The target is a bacterial DUF488 domain-containing protein.

Target sequence: MDKIPDHCIKFIITRFPPKWLDISKYPGTFIVKALSPSQTLLLEYKQNNDWDWYMEEFKKEMQGMSMMATLKQLEDALRVGKDICLICYEKDYTRCHRSILGQYFQNKGFQWREL

Starting minibinder: QHALELRLPNRSPAEVARARERVRRVLRDARRLSGRGDEAAAIAFLYELFEEMGFSPEEALRLARERFEREGGDPQKVFSRFYEAHERFLRLIL

The predicted pose of the binder on its target:
Amino acid sequence: MDKIPDHCIKFIITRFPPKWLDISKYPGTFIVKALSPSQTLLLEYKQNNDWDWYMEEFKKEMQGMSMMATLKQLEDALRVGKDICLICYEKDYTRCHRSILGQYFQNKGFQWREL
Amino acid sequence: QHALELRLPNRSPAEVARARERVRRVLRDARRLSGRGDEAAAIAFLYELFEEMGFSPEEALRLARERFEREGGDPQKVFSRFYEAHERFLRLIL
Repeated sequence: MDKIPDHCIKFIITRFPPKWLDISKYPGTFIVKALSPSQTLLLEYKQNNDWDWYMEEFKKEMQGMSMMATLKQLEDALRVGKDICLICYEKDYTRCHRSILGQYFQNKGFQWREL
Repeated sequence: QHALELRLPNRSPAEVARARERVRRVLRDARRLSGRGDEAAAIAFLYELFEEMGFSPEEALRLARERFEREGGDPQKVFSRFYEAHERFLRLIL
């Protein structure tokens, strides 16, 4: 949390955030499990380590109503001029669903950068 | 911890104003329809949400009815879920 600009609305997209994280200390911070892979998908990926399969399955999960509603909320925030930070606690930053979400927004004309 | 910052570059003031008005409309409709509090109001509210997500009118109505049933056919659950999950966020971005 310390590296995140104060002006960003902060979305924690880790399905099981660290227990030491107290979001009540950070205004404008939301835990959003809808932007995380399902528990079933996470467990299968941990067993097979198949990144390409994982990406394709997560893209399918992104078509679910809960995910689409959440993506619409983020889009509304961006269009009214807010910046958003998607925060994850995955160890392998290059193999994180954050990149799939970044690609989704890039395809809609939004810009993203790693912090 | 790793983070990704999202931005929308090069938006005109008019585009921002239209986006703000959309958010204000969602909040106004939620207040108006929750004041009625009946089944028709809850379905109408869900219909508007699905239509804003890009579904055709026919699909938006079908999804609204399905979601209403998923909330136990209870209009108060529909509106309380919206206020718990979404209203705080929408007011924050205005």

Every structure and every change in binding described here is a prediction, not a measurement.

## Mutant 1: Ala3Leu

Ala3, in the binder's first strand, rests against target Ile87 and Leu115 and shares a backbone hydrogen bond with the latter. Ala3Leu is predicted to be binding-neutral. Leucine keeps these contacts and also reaches target Ile4, but the extra surface apparently adds little. The starting design remains the parent.

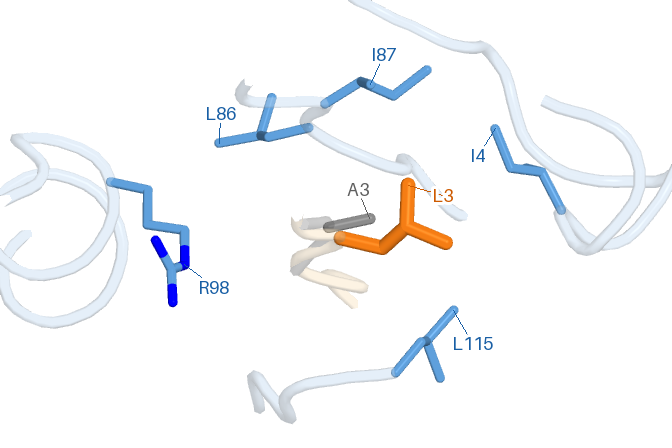
Ala3Leu near target Ile4, Ile87 and Leu115, with the old side chain gray, the new one orange and target residues blue. Dashes in these pictures mark polar contacts in a single prediction; only those that persist from model to model count as bonds in the text.

## Mutant 2: Arg11Trp

Arg11, in the loop after the binder's first strand, only grazes target Arg79. My guess from the prediction is that Arg11Trp leaves binding unchanged. The tryptophan finds no lasting partner, so one marginal side chain probably just replaces another. The parent stays.

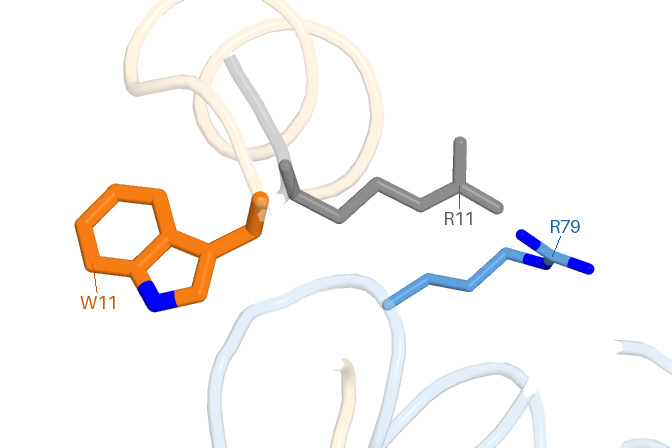
Arg11Trp beside target Arg79.

## Mutant 3: Val23His

Val23, in the binder's first helix, lies against target Asp76 and Val80. Basically, Val23His pushes predicted binding downward. The mutant cannot be placed on the target with confidence, so its contacts are unknown. A larger, polar ring may fit poorly where valine meets the target helix. The edit is dropped.

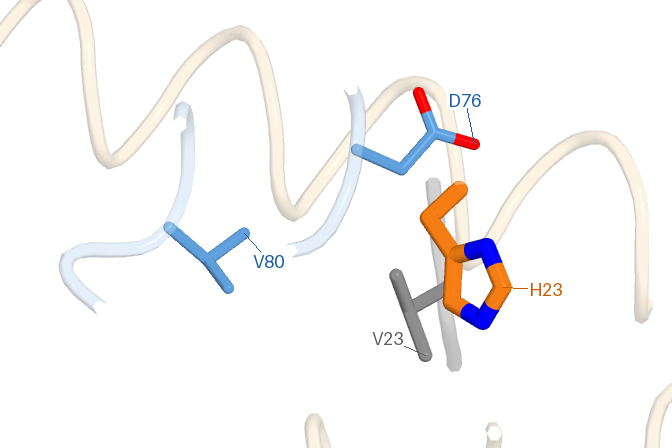
Val23His with target Asp76 and Val80.

## Mutant 4: Ala3Phe

Ala3Phe puts an aromatic ring on the binder strand, where alanine touches target Ile87 and Leu115. The computed consequence for complex formation is a loss. Phenylalanine adds target Ile4, Pro5 and Cys85, while binder Gln1 loses its contact with target Ile87. Since leucine is tolerated, the rigid ring may be too bulky and disturb the end of the strand. Ala3 stays.

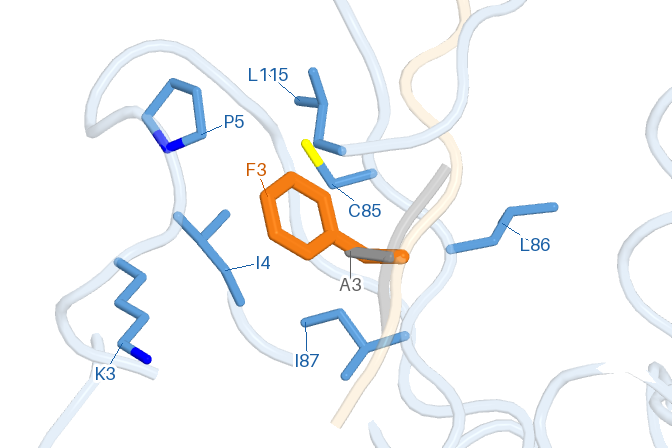
Ala3Phe among target Ile4, Pro5, Cys85, Ile87 and Leu115.

## Mutant 5: Leu4Arg

The edit is Leu4Arg. Binder Leu4 pairs its backbone with target Leu86 and nestles against that residue, Arg98, Gly102 and Trp112. The modelled result is binding-neutral.

Arginine keeps the backbone bond and Trp112, reaches target Arg113 and forms a salt bridge with target Glu114. It also brings positive charge near target Arg98 and gives up the packing against Leu86 and Gly102. These effects plausibly cancel, and the parent is unchanged.

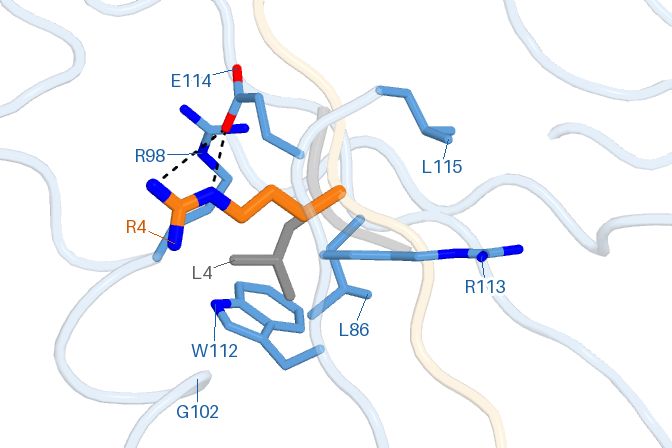
Leu4Arg with target Leu86, Arg98, Trp112 and Glu114.

## Mutant 6: Val16Ile

Val16, in the binder's first helix, touches target Val80. I read the prediction as saying that Val16Ile leaves binding where it was. Isoleucine meets the same residue and nothing new, so either branched hydrophobic side chain seems sufficient. Val16 is retained.

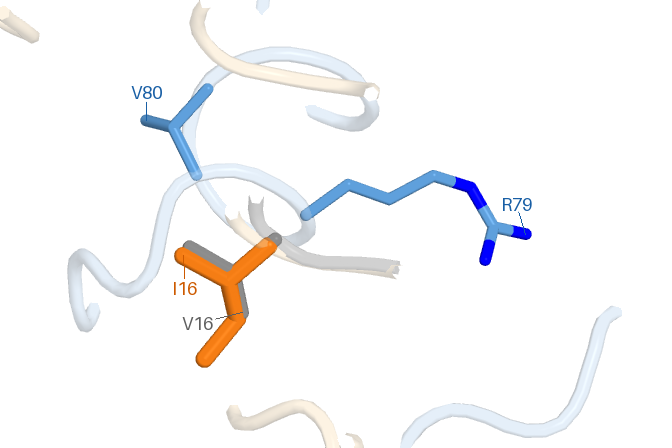
Val16Ile next to target Arg79 and Val80.

## Mutant 7: His86Gln

His86, in the binder's fourth helix, leans on target Gln73. In short, His86Gln pushes predicted binding upward. Glutamine hardly meets Gln73, so its own contacts do not explain the gain. Elsewhere, binder Pro9 and Phe55 pick up target Phe110 and Met65, respectively, while binder Leu4 stops packing against target Leu86 and binder Val23 leaves target Asp76. Removing the ring may let the binder settle differently. This mutant becomes the parent.

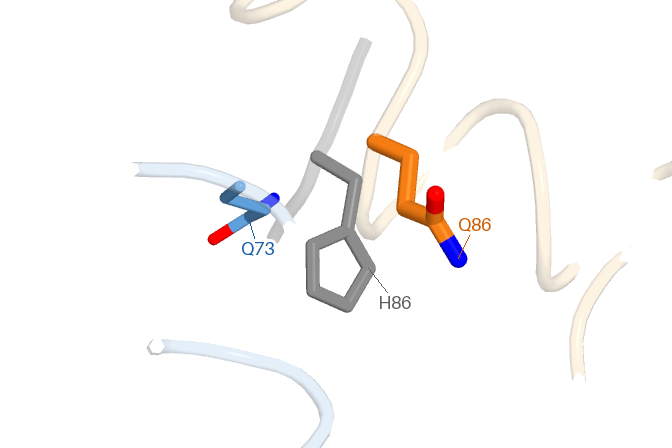
His86Gln beside target Gln73.

## Mutant 8: Arg67Gln/Phe82Trp

Neither Arg67, in the binder's third helix, nor Phe82, in its fourth, holds a steady contact with the target. For Arg67Gln/Phe82Trp, the predicted effect on complex formation is a gain.

Gln67 still has no stable partner, but Trp82 reaches target Met65 and Ser66. The larger indole ring could be bridging a gap to the flexible, nonpolar methionine, although the two edits are not tested separately and neither can take the credit. Both pass into the new parent.

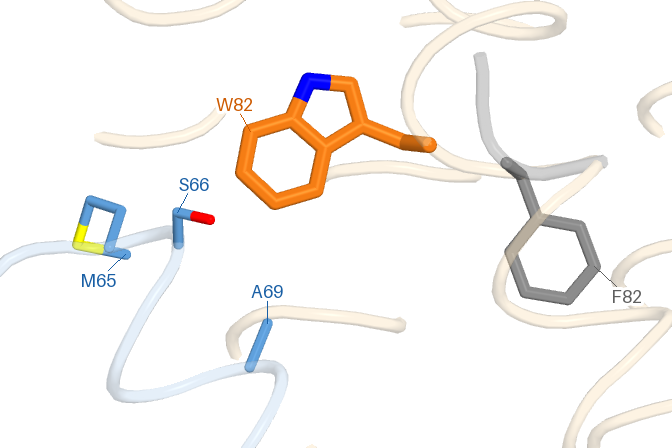
Phe82Trp near target Met65, Ser66 and Ala69, with the old binder overlaid on the new pose.

## Mutant 9: Phe50Leu/Phe89Ile

Phe50, in the binder's second helix, touches target Met65, and Phe89, in the fourth, contacts target Phe11, Gln73 and Ala77. Phe50Leu/Phe89Ile is a predicted loss for binding.

Leu50 still reaches Met65, but Ile89 keeps only Phe11. Binder Glu52 and Met53 also lose hold of target Lys72. Isoleucine may be too small to span the space between the target's strand and helix, though either edit could be responsible. Both phenylalanines stay.

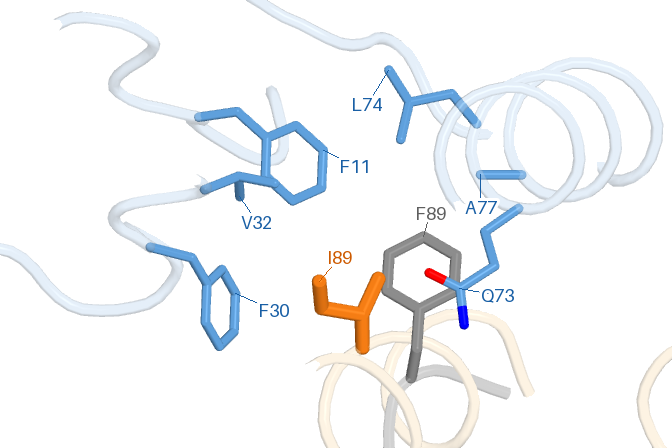
Phe89Ile with target Phe11, Gln73 and Ala77.

## Mutant 10: Arg11Phe/Glu52Ala

In the current parent, binder Arg11 touches target Gly81 and hydrogen-bonds to its backbone. Glu52, in the binder's second helix, forms a salt bridge with target Lys72. Going by the prediction, my guess is that Arg11Phe/Glu52Ala weakens binding greatly.

Phe11 has no steady partner, and Ala52 merely brushes Lys72, so both polar interactions disappear. The earlier tolerance of tryptophan at position 11 makes the salt bridge the likelier cause, but Glu52Ala is not tested alone. Neither edit is kept.

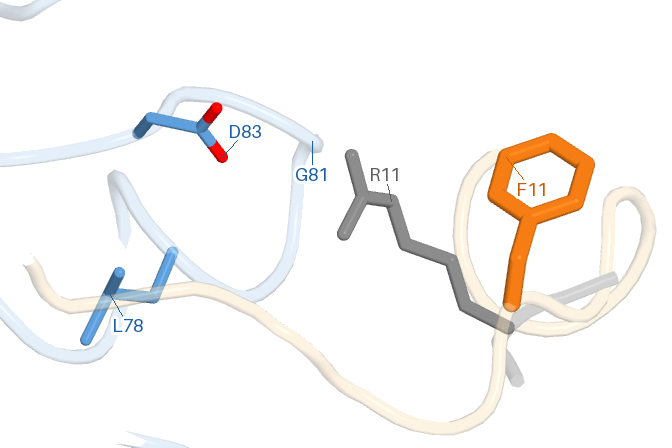
Arg11Phe near target Leu78, Gly81 and Asp83.

## Mutant 11: Ile93Trp

Ile93, near the end of the binder's fourth helix, sits against target Asp76, Ala77 and Val80. Basically, Ile93Trp sends computed binding downward. Tryptophan reaches target Ile9 and hydrogen-bonds to target Gln73, but it leaves Val80, and binder Phe89 loses target Ala77. The big ring probably disrupts a close hydrophobic fit that the new contacts cannot replace. Ile93 stays.

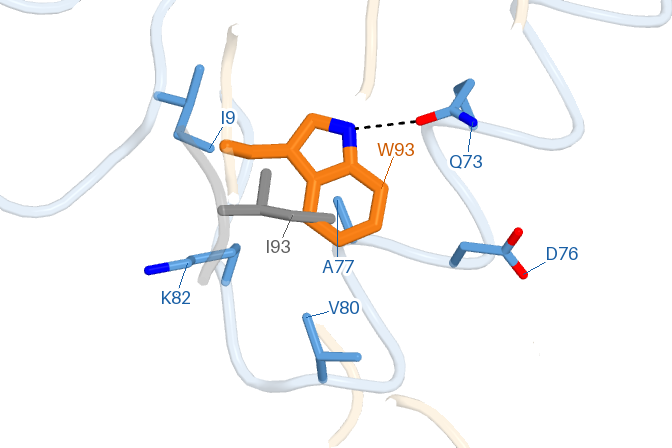
Ile93Trp among target Ile9, Gln73, Asp76, Ala77 and Val80.

## Mutant 12: Val16Ile/Trp82Tyr

Binder Val16 contacts target Val80, while binder Trp82 covers target Met65 and Ser66. Val16Ile/Trp82Tyr makes no predicted difference to complex formation.

Ile16 again touches only Val80, and Tyr82 holds Met65 but not Ser66. Around target Met65, binder Leu49 and Gln67 come into contact as Phe55 withdraws. With Val16Ile neutral earlier, tyrosine seems an adequate substitute at position 82, perhaps because it still reaches the methionine. The parent stands.

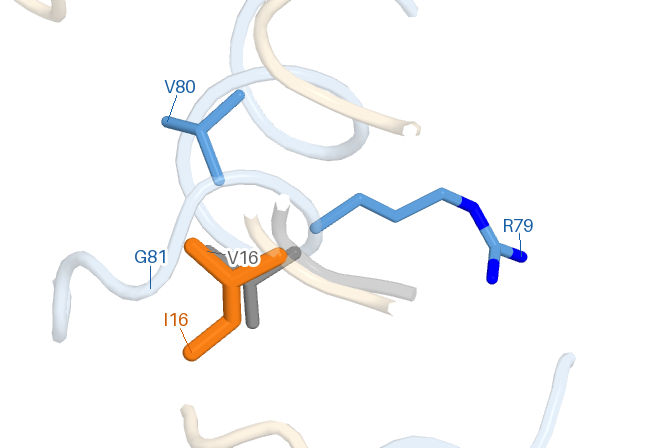
Val16Ile with target Arg79, Val80 and Gly81.

## Mutant 13: Leu4Ile

In this parent, binder Leu4 keeps its backbone bond to target Leu86, while its side chain touches target Arg98, Gly102 and Trp112. Leu4Ile is a predicted gain for binding.

Isoleucine leaves Gly102, restores packing against Leu86 and adds target Arg113 and Glu114. Side chains that branch next to the backbone favor a strand conformation, which may help here. Arginine also reaches Arg113 and Glu114 without benefit, so the shape and the uncharged fit against Leu86 probably matter more. This mutant is the new parent.

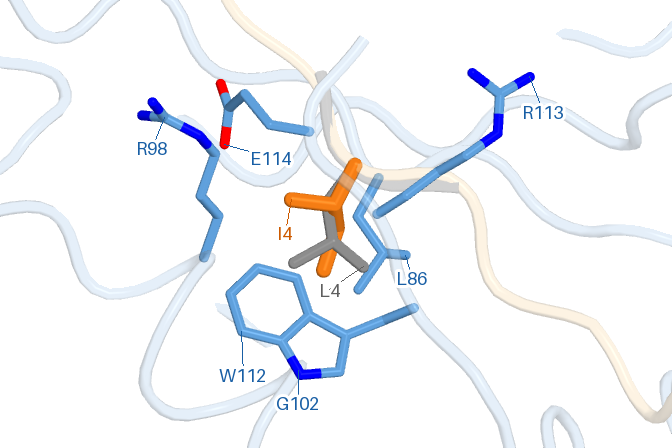
Leu4Ile among target Leu86, Arg98, Trp112, Arg113 and Glu114.

## Mutant 14: Ala19Thr

Ala19, in the binder's first helix, lies against target Arg79 and Val80. From the modelling, I expect Ala19Thr to weaken binding sharply.

Threonine adds target Asp76, and binder Arg22 forms a salt bridge with that residue, but binder Glu52 and Met53 both lose target Lys72. A branched, polar side chain, less suited to a helix than alanine, may wedge this tight junction apart and shift the second helix. Ala19 stays.

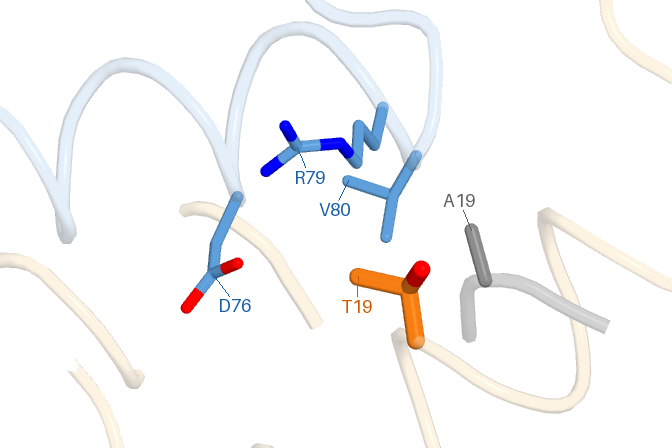
Ala19Thr with target Asp76, Arg79 and Val80.

## Mutant 15: Arg11Ser

Binder Arg11 now sits near target Arg79, which carries the same charge. Essentially, Arg11Ser moves predicted binding nowhere. Serine removes that pairing and makes no stable contact. Like the tryptophan result, this suggests that the loop position contributes little. The parent keeps arginine.

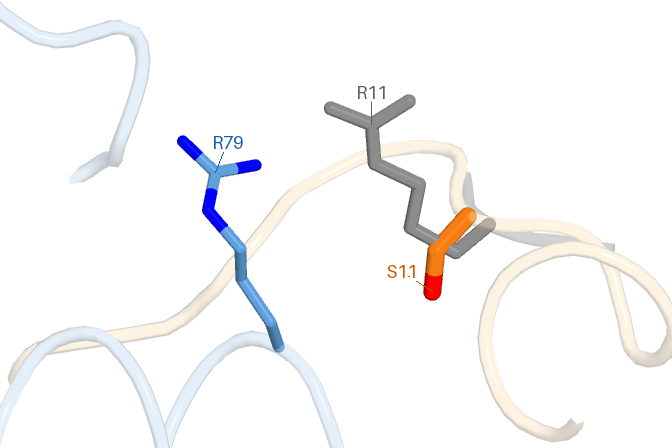
Arg11Ser beside target Arg79.

## Mutant 16: Leu6Lys

Leu6, in the binder's first strand, is surrounded by target Leu78, Ile84, Leu86, Phe105 and Trp112, and pairs its backbone with Ile84. For Leu6Lys, the computed consequence is a large loss of binding. No reliable pose emerges, so there are no new contacts to interpret. Burying a charged amine among these nonpolar residues is probably very costly. The edit is discarded.

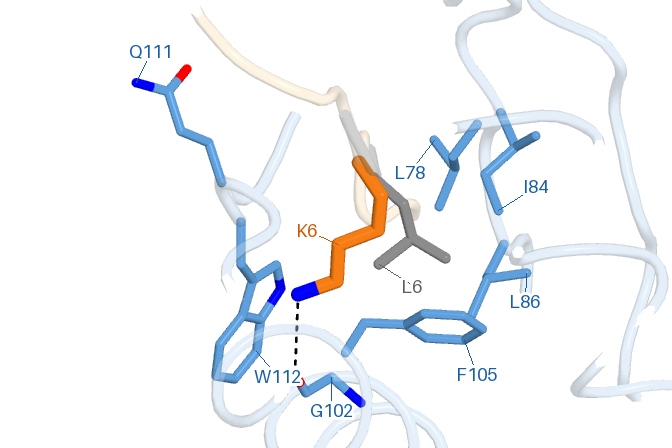
Leu6Lys with target Leu78, Ile84, Leu86, Phe105 and Trp112.

## The resulting design

The best design is mutant 13, which carries Leu4Ile/Arg67Gln/Phe82Trp/His86Gln. Its interface is modelled with confidence, and it is predicted to bind far better than the starting design.

Final sequence: QHAIELRLPNRSPAEVARARERVRRVLRDARRLSGRGDEAAAIAFLYELFEEMGFSPEEALRLAREQFEREGGDPQKVFSRWYEAQERFLRLIL

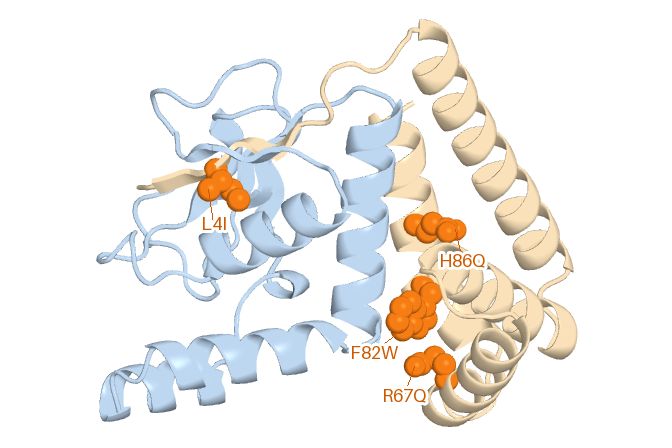
The whole final complex, with the target pale blue, the binder pale orange and the side chains that differ from the start as orange spheres.

## What the target wants

The predictions favor a binder strand that pairs its backbone with target Ile84, Leu86 and Cys88 on one side and Gln111, Arg113 and Leu115 on the other. On that strand, binder position 6 needs a hydrophobic side chain such as leucine, and position 4 does best with isoleucine. Position 3 accepts alanine or leucine but fares worse with phenylalanine.

Against target Asp76 to Val80, the models prefer compact nonpolar side chains: binder Ala19, Val23 and Ile93, with valine or isoleucine at position 16. Binder Phe89 against target Phe11 and Ala77, Phe50 against Met65, and the Glu52 salt bridge to Lys72 look worth keeping, though each is tested only in a paired edit. Tryptophan or tyrosine at binder position 82 reaches target Met65, glutamine is favored over histidine at 86, and position 11 appears forgiving.

The predictions argue against putting charge in the pocket around binder Leu6, or adding bulk or polarity where the binder already fits closely against the target helix, even when the larger side chain makes more contacts.